The target was a bacterial protein containing DUF4280, a domain of unknown function. Its binding site consisted mostly of loops, together with one short strand.

Target sequence: MTPILTATSTVLCPHLGQAQLLTSNTEWLIDGAPALLLSDVHPIVGCIFAPGGVYTPCVTVRWLSGATQANLHGVPVLLQNSVGLCLNAAQVPQGQALVVQVQTRAQGV

Starting design, a 64-residue minibinder: RRYRVKFGDLVIRAAEGATMPVRLEDDGYSVNVSLNFDEDYEDGEVFTYLDDDGEPVTVTIEVD

Structure prediction before any mutation:
Amino acid sequence: MTPILTATSTVLCPHLGQAQLLTSNTEWLIDGAPALLLSDVHPIVGCIFAPGGVYTPCVTVRWLSGATQANLHGVPVLLQNSVGLCLNAAQVPQGQALVVQVQTRAQGV
Amino acid sequence: RRYRVKFGDLVIRAAEGATMPVRLEDDGYSVNVSLNFDEDYEDGEVFTYLDDDGEPVTVTIEVD
């Protein structure tokens, strides 16, 4: 069992940009906060990644993995151990999403 | 239909089509539940489980 990600979680890119945890889910709420779904895509703000002096920030998160059993209409919910890719504007991965804060009262698999 | 799952002061809202093999935590108590909201539940239905220490704990389902 692993904590379920909600819109109140904190998710960062490796360069400390912050994901804005938008979700289409209005139907599974944990203490009023919607659980995040595998299908969700999040904009990232505040990434400063500039390899070789060329400003190439992470701008979105896309998720590769979710819960194996917990789902909404067949779409897995996201867990603290879910793998997310942080992508630049060319959709090139620049690292994995870092879940740094999550509620711990509801855990799923 | 829409449901509220209550365990102490923890409230989870879920609609038809949610599958919930979840562990819930309240005030040092925990319970593993497996709810499938493709099934119909009655308003106020109470389920009793044993926590990790063998103490009875309850989960209540309310229908919106």

The starting binder met this site with its second and third strands. Strand 2 formed backbone hydrogen bonds with target E27, L29 and D31, while strand 3 did the same with target N71, R105 and Q107. Nonpolar side chains rested against target W28, I30 and A106, and binder D9 and D26 formed salt bridges with target R105.

Each variant was built on the best design so far, called the current lead. All the structures and outcomes here were predicted by computer, and none was tested in an experiment.

## Variant 1: A15→I + E16→L

Binder A15, on strand 2, lay against target E27 and shared a backbone hydrogen bond with it. Its loop neighbor E16 only grazed target E27 and H73. Applied to this binder, the pair was predicted to be highly detrimental to binding.

The variant could not be placed reliably on the target. Bulkier nonpolar side chains may have disturbed the turn between strands 2 and 3, though neither substitution could be blamed individually.

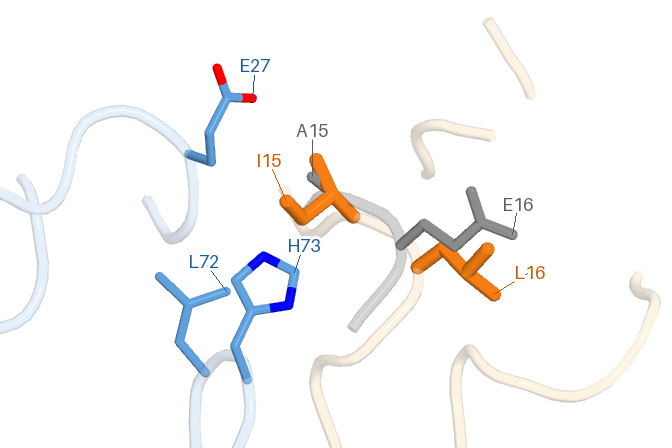
A15→I + E16→L, with old side chains in gray, new ones in orange, and target E27, L72 and H73 in blue. Only one of the repeated predictions is pictured each time, with dashes for its possible hydrogen bonds; the text follows the consensus of the predictions, so the two can differ.

## Variant 2: G17→N

Binder G17 sat in that same turn, its backbone hydrogen-bonded to the backbone of target H73. The model suggested that G17→N left affinity far lower than before.

No convincing bound arrangement emerged. Glycine can adopt backbone angles that strain most other residues, and it fits where they cannot. The turn may have depended on either property.

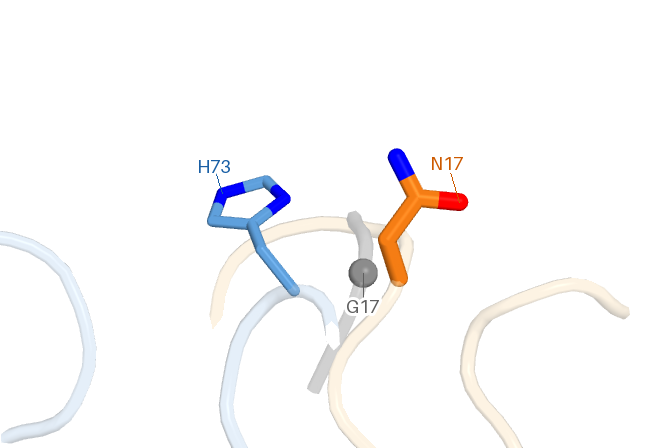
G17→N beside target H73.

## Variant 3: L10→Q + G17→F

Binder L10, on strand 2, leaned on target R105, while G17 made the turn's backbone link to target H73. With both substitutions, the binder was expected to bind much less strongly.

Its position on the target was too uncertain to assign contacts. Since replacing glycine alone had already been costly, a large ring in the turn was a plausible cause, but glutamine could also have contributed.

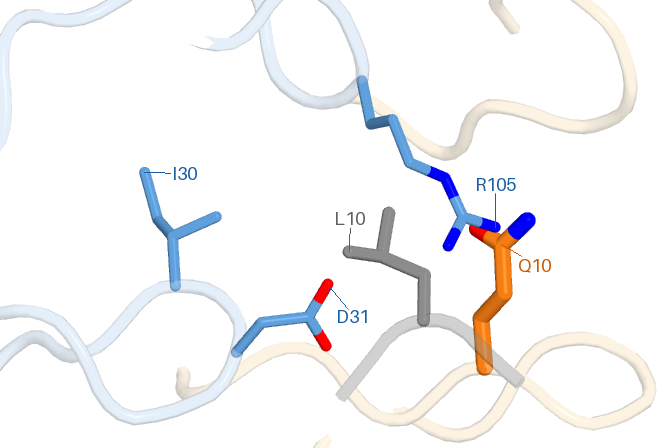
L10→Q near target I30, D31 and R105, with the variant overlaid on the earlier design's pose.

## Variant 4: M20→I

Binder M20, on strand 3, rested against the aromatic side chain of target W28. The prediction placed M20→I far below the current lead.

The model found no dependable way to seat this variant. Both residues are hydrophobic, but methionine is slender and flexible, whereas isoleucine branches right beside the backbone. The fit against the target's tryptophan probably depended on shape as well as greasiness.

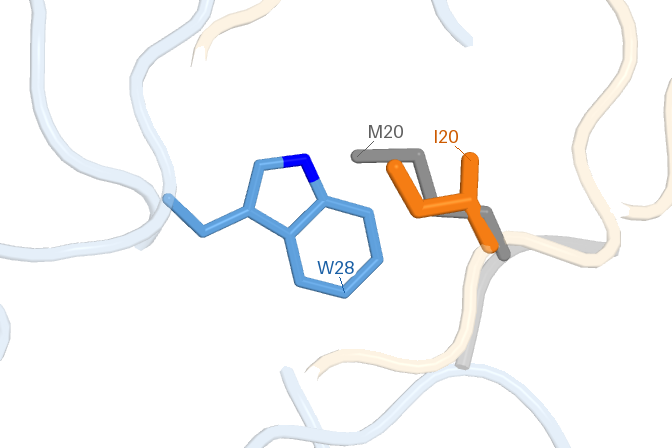
M20→I next to target W28.

## Variant 5: K6→L

Binder K6 lay on strand 1 and had no persistent contact with the target. The K6→L change was predicted to help binding, and this variant became the current lead.

Leucine did not engage the target either, although binder R23 now packed against target Q107. The contacts offered no direct explanation. Leucine may have steadied the binder's own sheet and so helped position the binding strands.

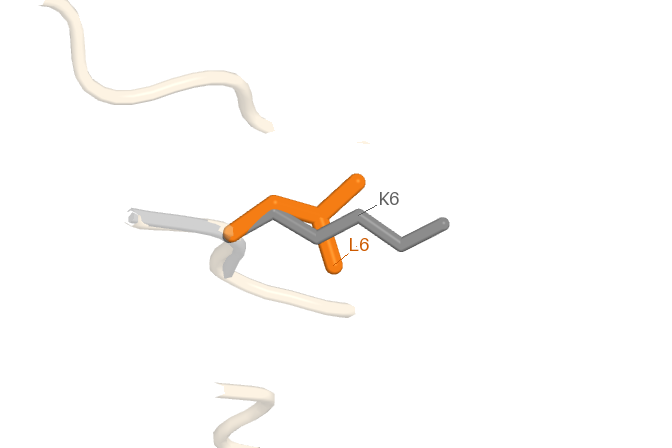
K6→L on the binder, with no target residue close enough to be drawn.

## Variant 6: R13→E

Binder R13, on strand 2, lay against target L29 and paired with it through the backbone. The binder with R13→E was a weaker predicted hit than the current lead.

Glutamate preserved those contacts. Elsewhere, binder R2 gained a hydrogen bond to the backbone of target T26, and binder I12 lost its packing against target I30. That loss may have mattered, as may the removal of a positive charge from a strand running past the target's acidic E27 and D31.

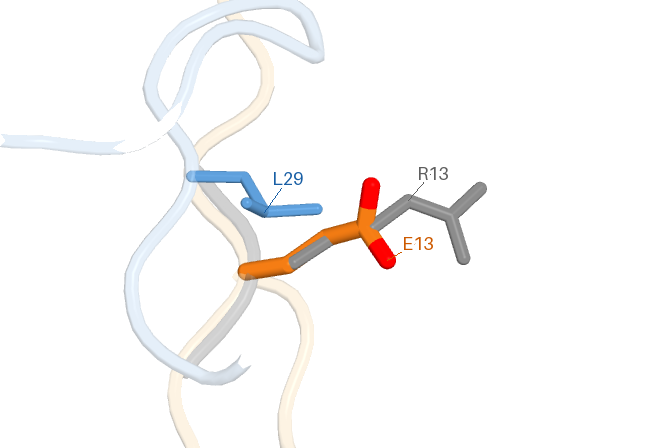
R13→E alongside target L29.

## Variant 7: R23→V

On strand 3, binder R23 touched target M1 and Q107 and formed a backbone hydrogen bond with the latter. Applied to the current lead, R23→V was predicted to be very damaging to binding.

Valine kept the backbone bond and the contact with target M1, but no longer packed against Q107. Binder P21 also lost touch with target V109, and binder V22 with target W28. Valine generally suits strands, but arginine's reach may have helped seat this whole stretch.

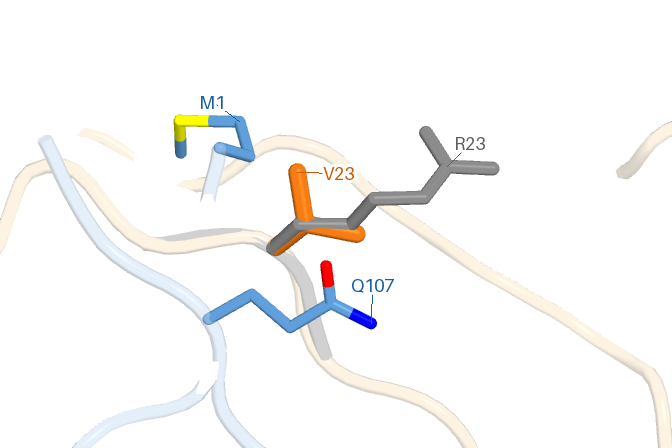
R23→V with target M1 and Q107.

## Variant 8: E25→K

Binder E25, farther along strand 3, rested against target R105 and hydrogen-bonded to it through the backbone. The model suggested that E25→K left affinity about where it was, and the substitution was not kept.

Lysine made the same contacts, though binder R23 stopped packing against target Q107. Tolerance of a charge reversal beside an arginine implied that this position worked mainly through its backbone.

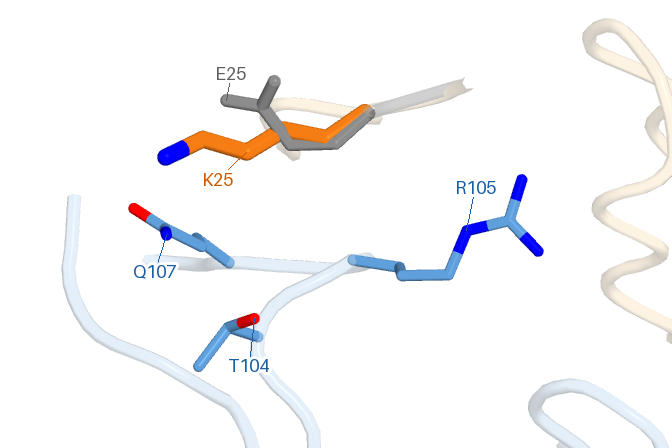
E25→K near target T104, R105 and Q107.

## Variant 9: A18→I + P21→F

Both positions belonged to strand 3. Binder A18 only brushed target W28, N71 and L72, while binder P21 sat against target Q69, A70 and V109. Edited this way, the binder was expected to bind more strongly, and it became the current lead, retaining K6→L.

I18 packed against target E27, W28 and L72. F21 touched target M1, Q69 and V109 and made a backbone hydrogen bond with Q69. Binder E25 gained a hydrogen bond to target Q107, while binder A15 lost its backbone bond to target E27 and binder R23 its packing against target Q107.

Isoleucine plausibly filled space that alanine had left empty. Phenylalanine supplied a broad ring and the backbone NH that proline lacks, which could improve strand pairing. Because they arrived together, neither could be given the credit alone.

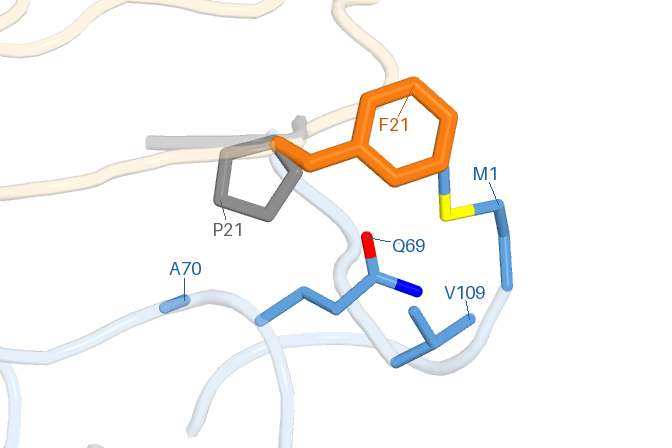
P21→F among target M1, Q69, A70 and V109.

## Variant 10: G17→T

In the new lead, binder G17 still linked the turn to the backbone of target H73. The calculation put G17→T far below the current lead.

Threonine kept that link, packed against target H73 and added hydrogen bonds to target E27 and H73. Binder A15 also regained its backbone bond to target E27. The extra contacts did not explain the outcome. As with the other replacements of this glycine, strain or crowding in the turn was a likely cost.

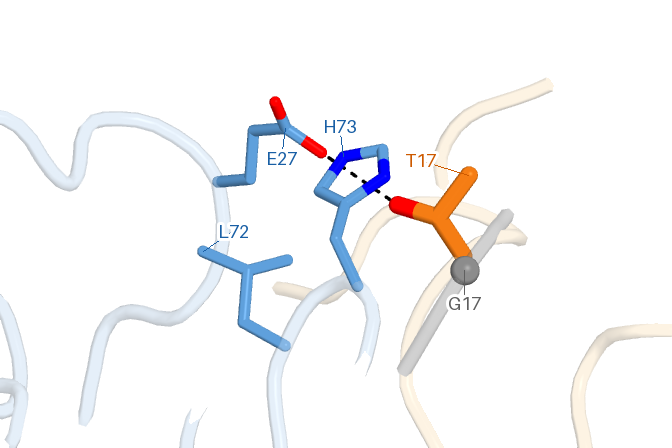
G17→T with target E27, L72 and H73.

## Variant 11: M20→L + F21→V

Binder M20 contacted target W28, and its neighbor F21 spread across target M1, Q69 and V109. The combined change was predicted to hurt binding badly.

Leucine still touched target W28. Valine retained the packing and backbone bond with target Q69 but reached neither M1 nor V109. Losing the ring's coverage could explain the drop, as could a poorer fit of another branched residue at position 20.

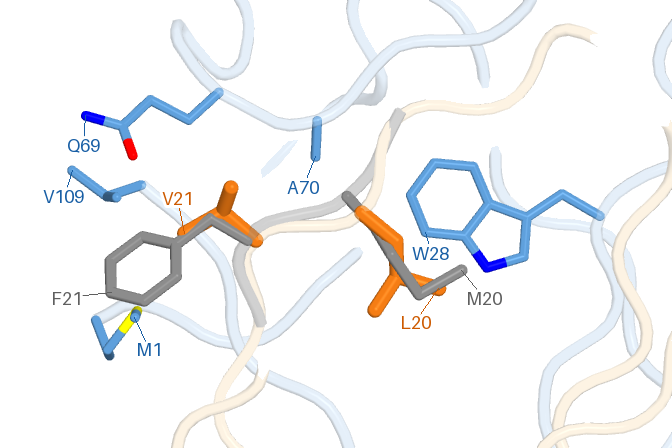
M20→L + F21→V with target M1, W28, Q69, A70 and V109.

## Variant 12: A14→L

Binder A14, on strand 2, made only glancing contact with target E27. The binder with A14→L came out as a much weaker predicted hit than the current lead.

Leucine reached target W28, and binder A15 recovered its backbone bond to target E27, so the contacts gave no clear reason. A larger side chain may have crowded the binder residues already gathered around the tryptophan.

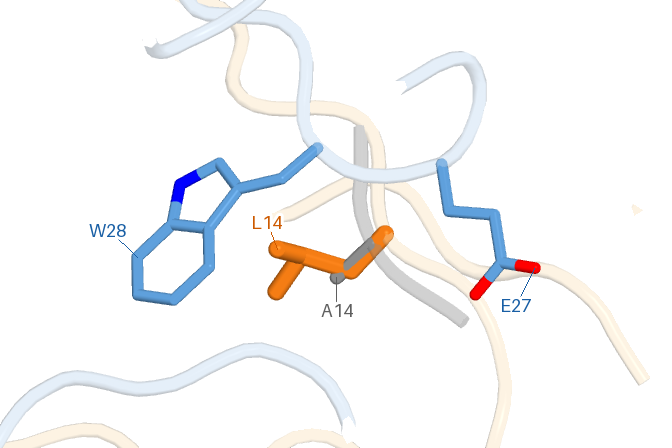
A14→L beside target E27 and W28.

## Variant 13: R2→F

Binder R2, on strand 1, skimmed target T26 and E27. In this binder, R2→F was predicted to be detrimental to binding.

The ring packed against target E27, and binder A15 again formed its backbone bond with that residue. An acidic, probably exposed patch may have been better matched by a positive side chain nearby than by a hydrophobic one in direct contact.

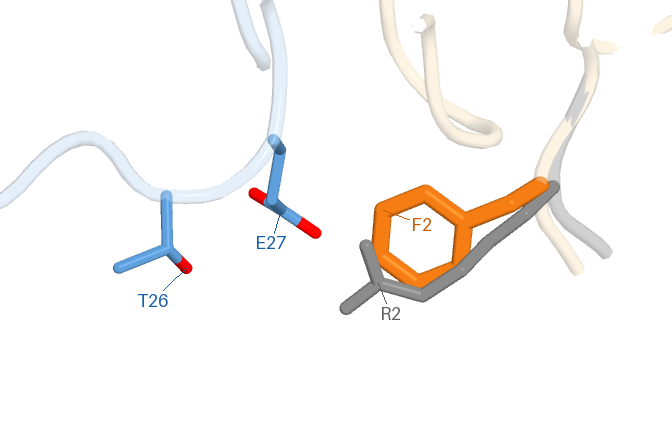
R2→F near target T26 and E27.

## Variant 14: L10→Q + I18→A

Binder L10 lay against target R105, and binder I18 against target E27, W28 and L72. According to the model, these substitutions left affinity far lower than before.

Glutamine stayed against target R105 and hydrogen-bonded to its backbone, while alanine kept only the contact with target W28. Binder A15 regained its bond to target E27, and binder R23 its packing against target Q107. The result was consistent with useful packing by I18, but L10→Q had now appeared in two poorly predicted pairs and might have carried its own cost.

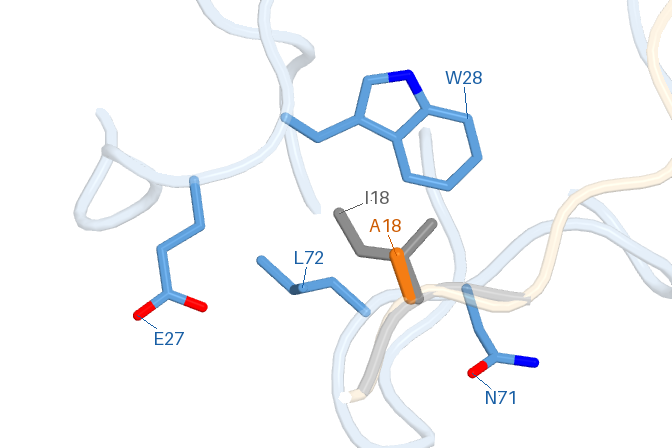
I18→A with target E27, W28, N71 and L72.

## Variant 15: I12→Y

Binder I12, on strand 2, made a hydrophobic contact with target I30. With I12→Y, the binder was expected to hold the target much less strongly.

Tyrosine touched target W28 and A106 as well as I30, but binder L24 lost its own contact with target A106. The larger, partly polar ring seemed to intrude on a neighbor's space in an already well-filled patch.

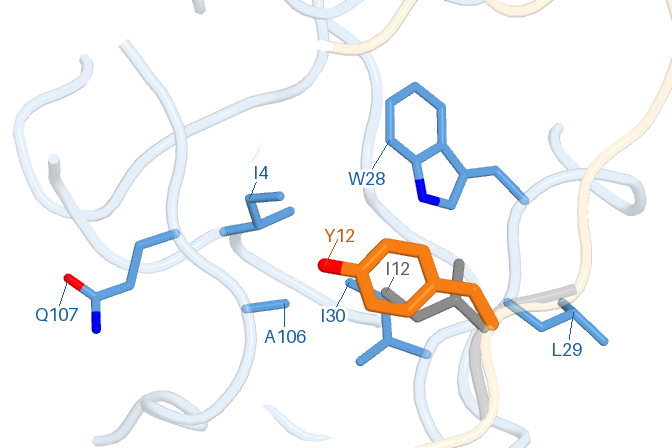
I12→Y among target I4, W28, L29, I30, A106 and Q107.

## Variant 16: R13→W

Binder R13 still met target L29 through both packing and a backbone hydrogen bond. The prediction ranked R13→W far below the current lead.

Tryptophan maintained these interactions, and binder A15 regained its bond to target E27, leaving the drop unexplained by contacts. Both replacements of R13 removed a positive charge near an acidic target loop. Tryptophan's rigid bulk may have added a further penalty.

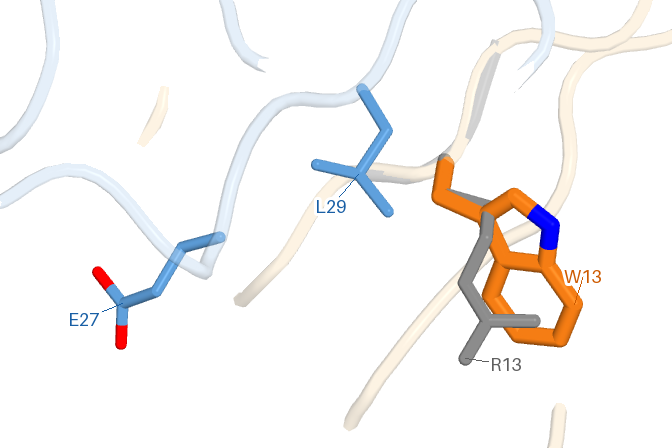
R13→W beside target E27 and L29.

## Variant 17: L24→D

Binder L24, on strand 3, nestled against target A106. The L24→D change was predicted to hurt binding severely.

No trustworthy complex was obtained. Aspartate is shorter than leucine and charged, so it probably gave up hydrophobic packing while being costly to shield from water.

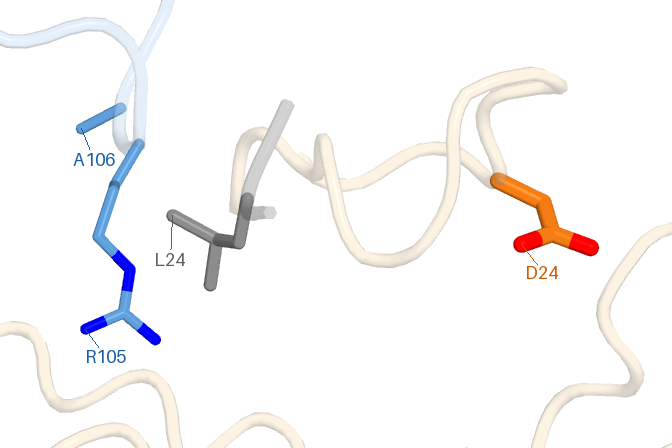
L24→D near target R105 and A106, with the variant overlaid on the earlier design's pose.

## Variant 18: M20→I + L24→I

Binder M20 and L24 rested against target W28 and A106, respectively. The binder with isoleucine at both positions was a far weaker predicted hit than the current lead.

Its placement on the target was again unreliable. M20→I alone had done the same to the starting design and may have been sufficient here, so the effect of L24→I remained unknown.

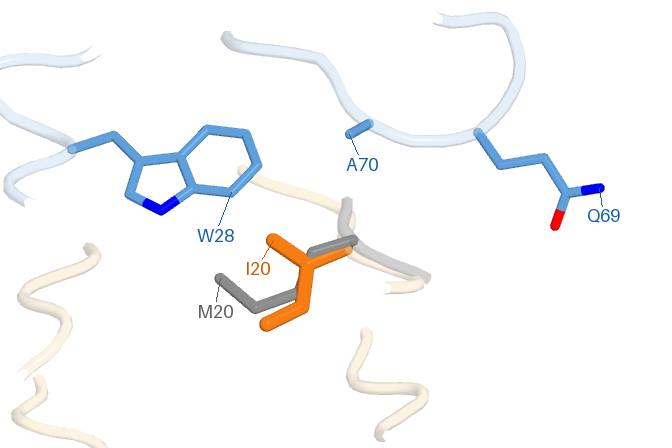
M20→I with target W28, Q69 and A70.

## The final design

The best design was variant 9, which carried K6→L + A18→I + P21→F. It was predicted to bind far better than the starting design, and its interface was modelled with confidence.

Final sequence: RRYRVLFGDLVIRAAEGITMFVRLEDDGYSVNVSLNFDEDYEDGEVFTYLDDDGEPVTVTIEVD

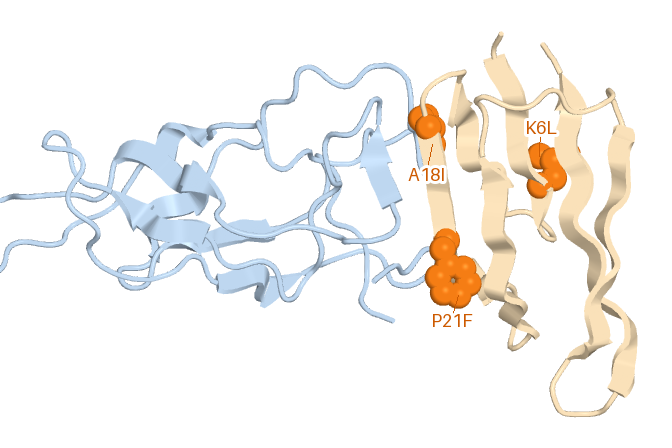
The whole final complex, with the target in pale blue, the binder in pale orange and the side chains that differ from the start as orange spheres.

## What this target wanted from a binder

The predictions favored strands that paired with the target's backbone. Binder V11 and R13 bonded to target D31 and L29, while binder G17, T19, F21, R23 and E25 bonded to target H73, N71, Q69, Q107 and R105, respectively. The salt bridges from binder D9 and D26 to target R105 remained in the final design, although no substitution probed their value.

Within that frame, the predictions favored closely fitted hydrophobic side chains: isoleucine at binder position 12 against target I30, flexible methionine at 20 against target W28, and leucine at 24 against target A106. Isoleucine at 18 and phenylalanine at 21 were favored as a pair, extending the packing to target L72 and M1. Arginine was preferred to the alternatives tried at binder positions 2, 13 and 23, probably for charge at the first two and reach at the last. Position 25 accepted either charge, and leucine at 6 helped from outside the interface.

The changes to avoid, by these predictions, were replacing the binder's glycine at 17, adding bulk at 12 or 14, branching at 20 and placing a negative charge at 24. Several such variants gained contacts and still fared much worse, which suggested that a side chain had to suit the binder's own backbone and neighbors as well as reach the target.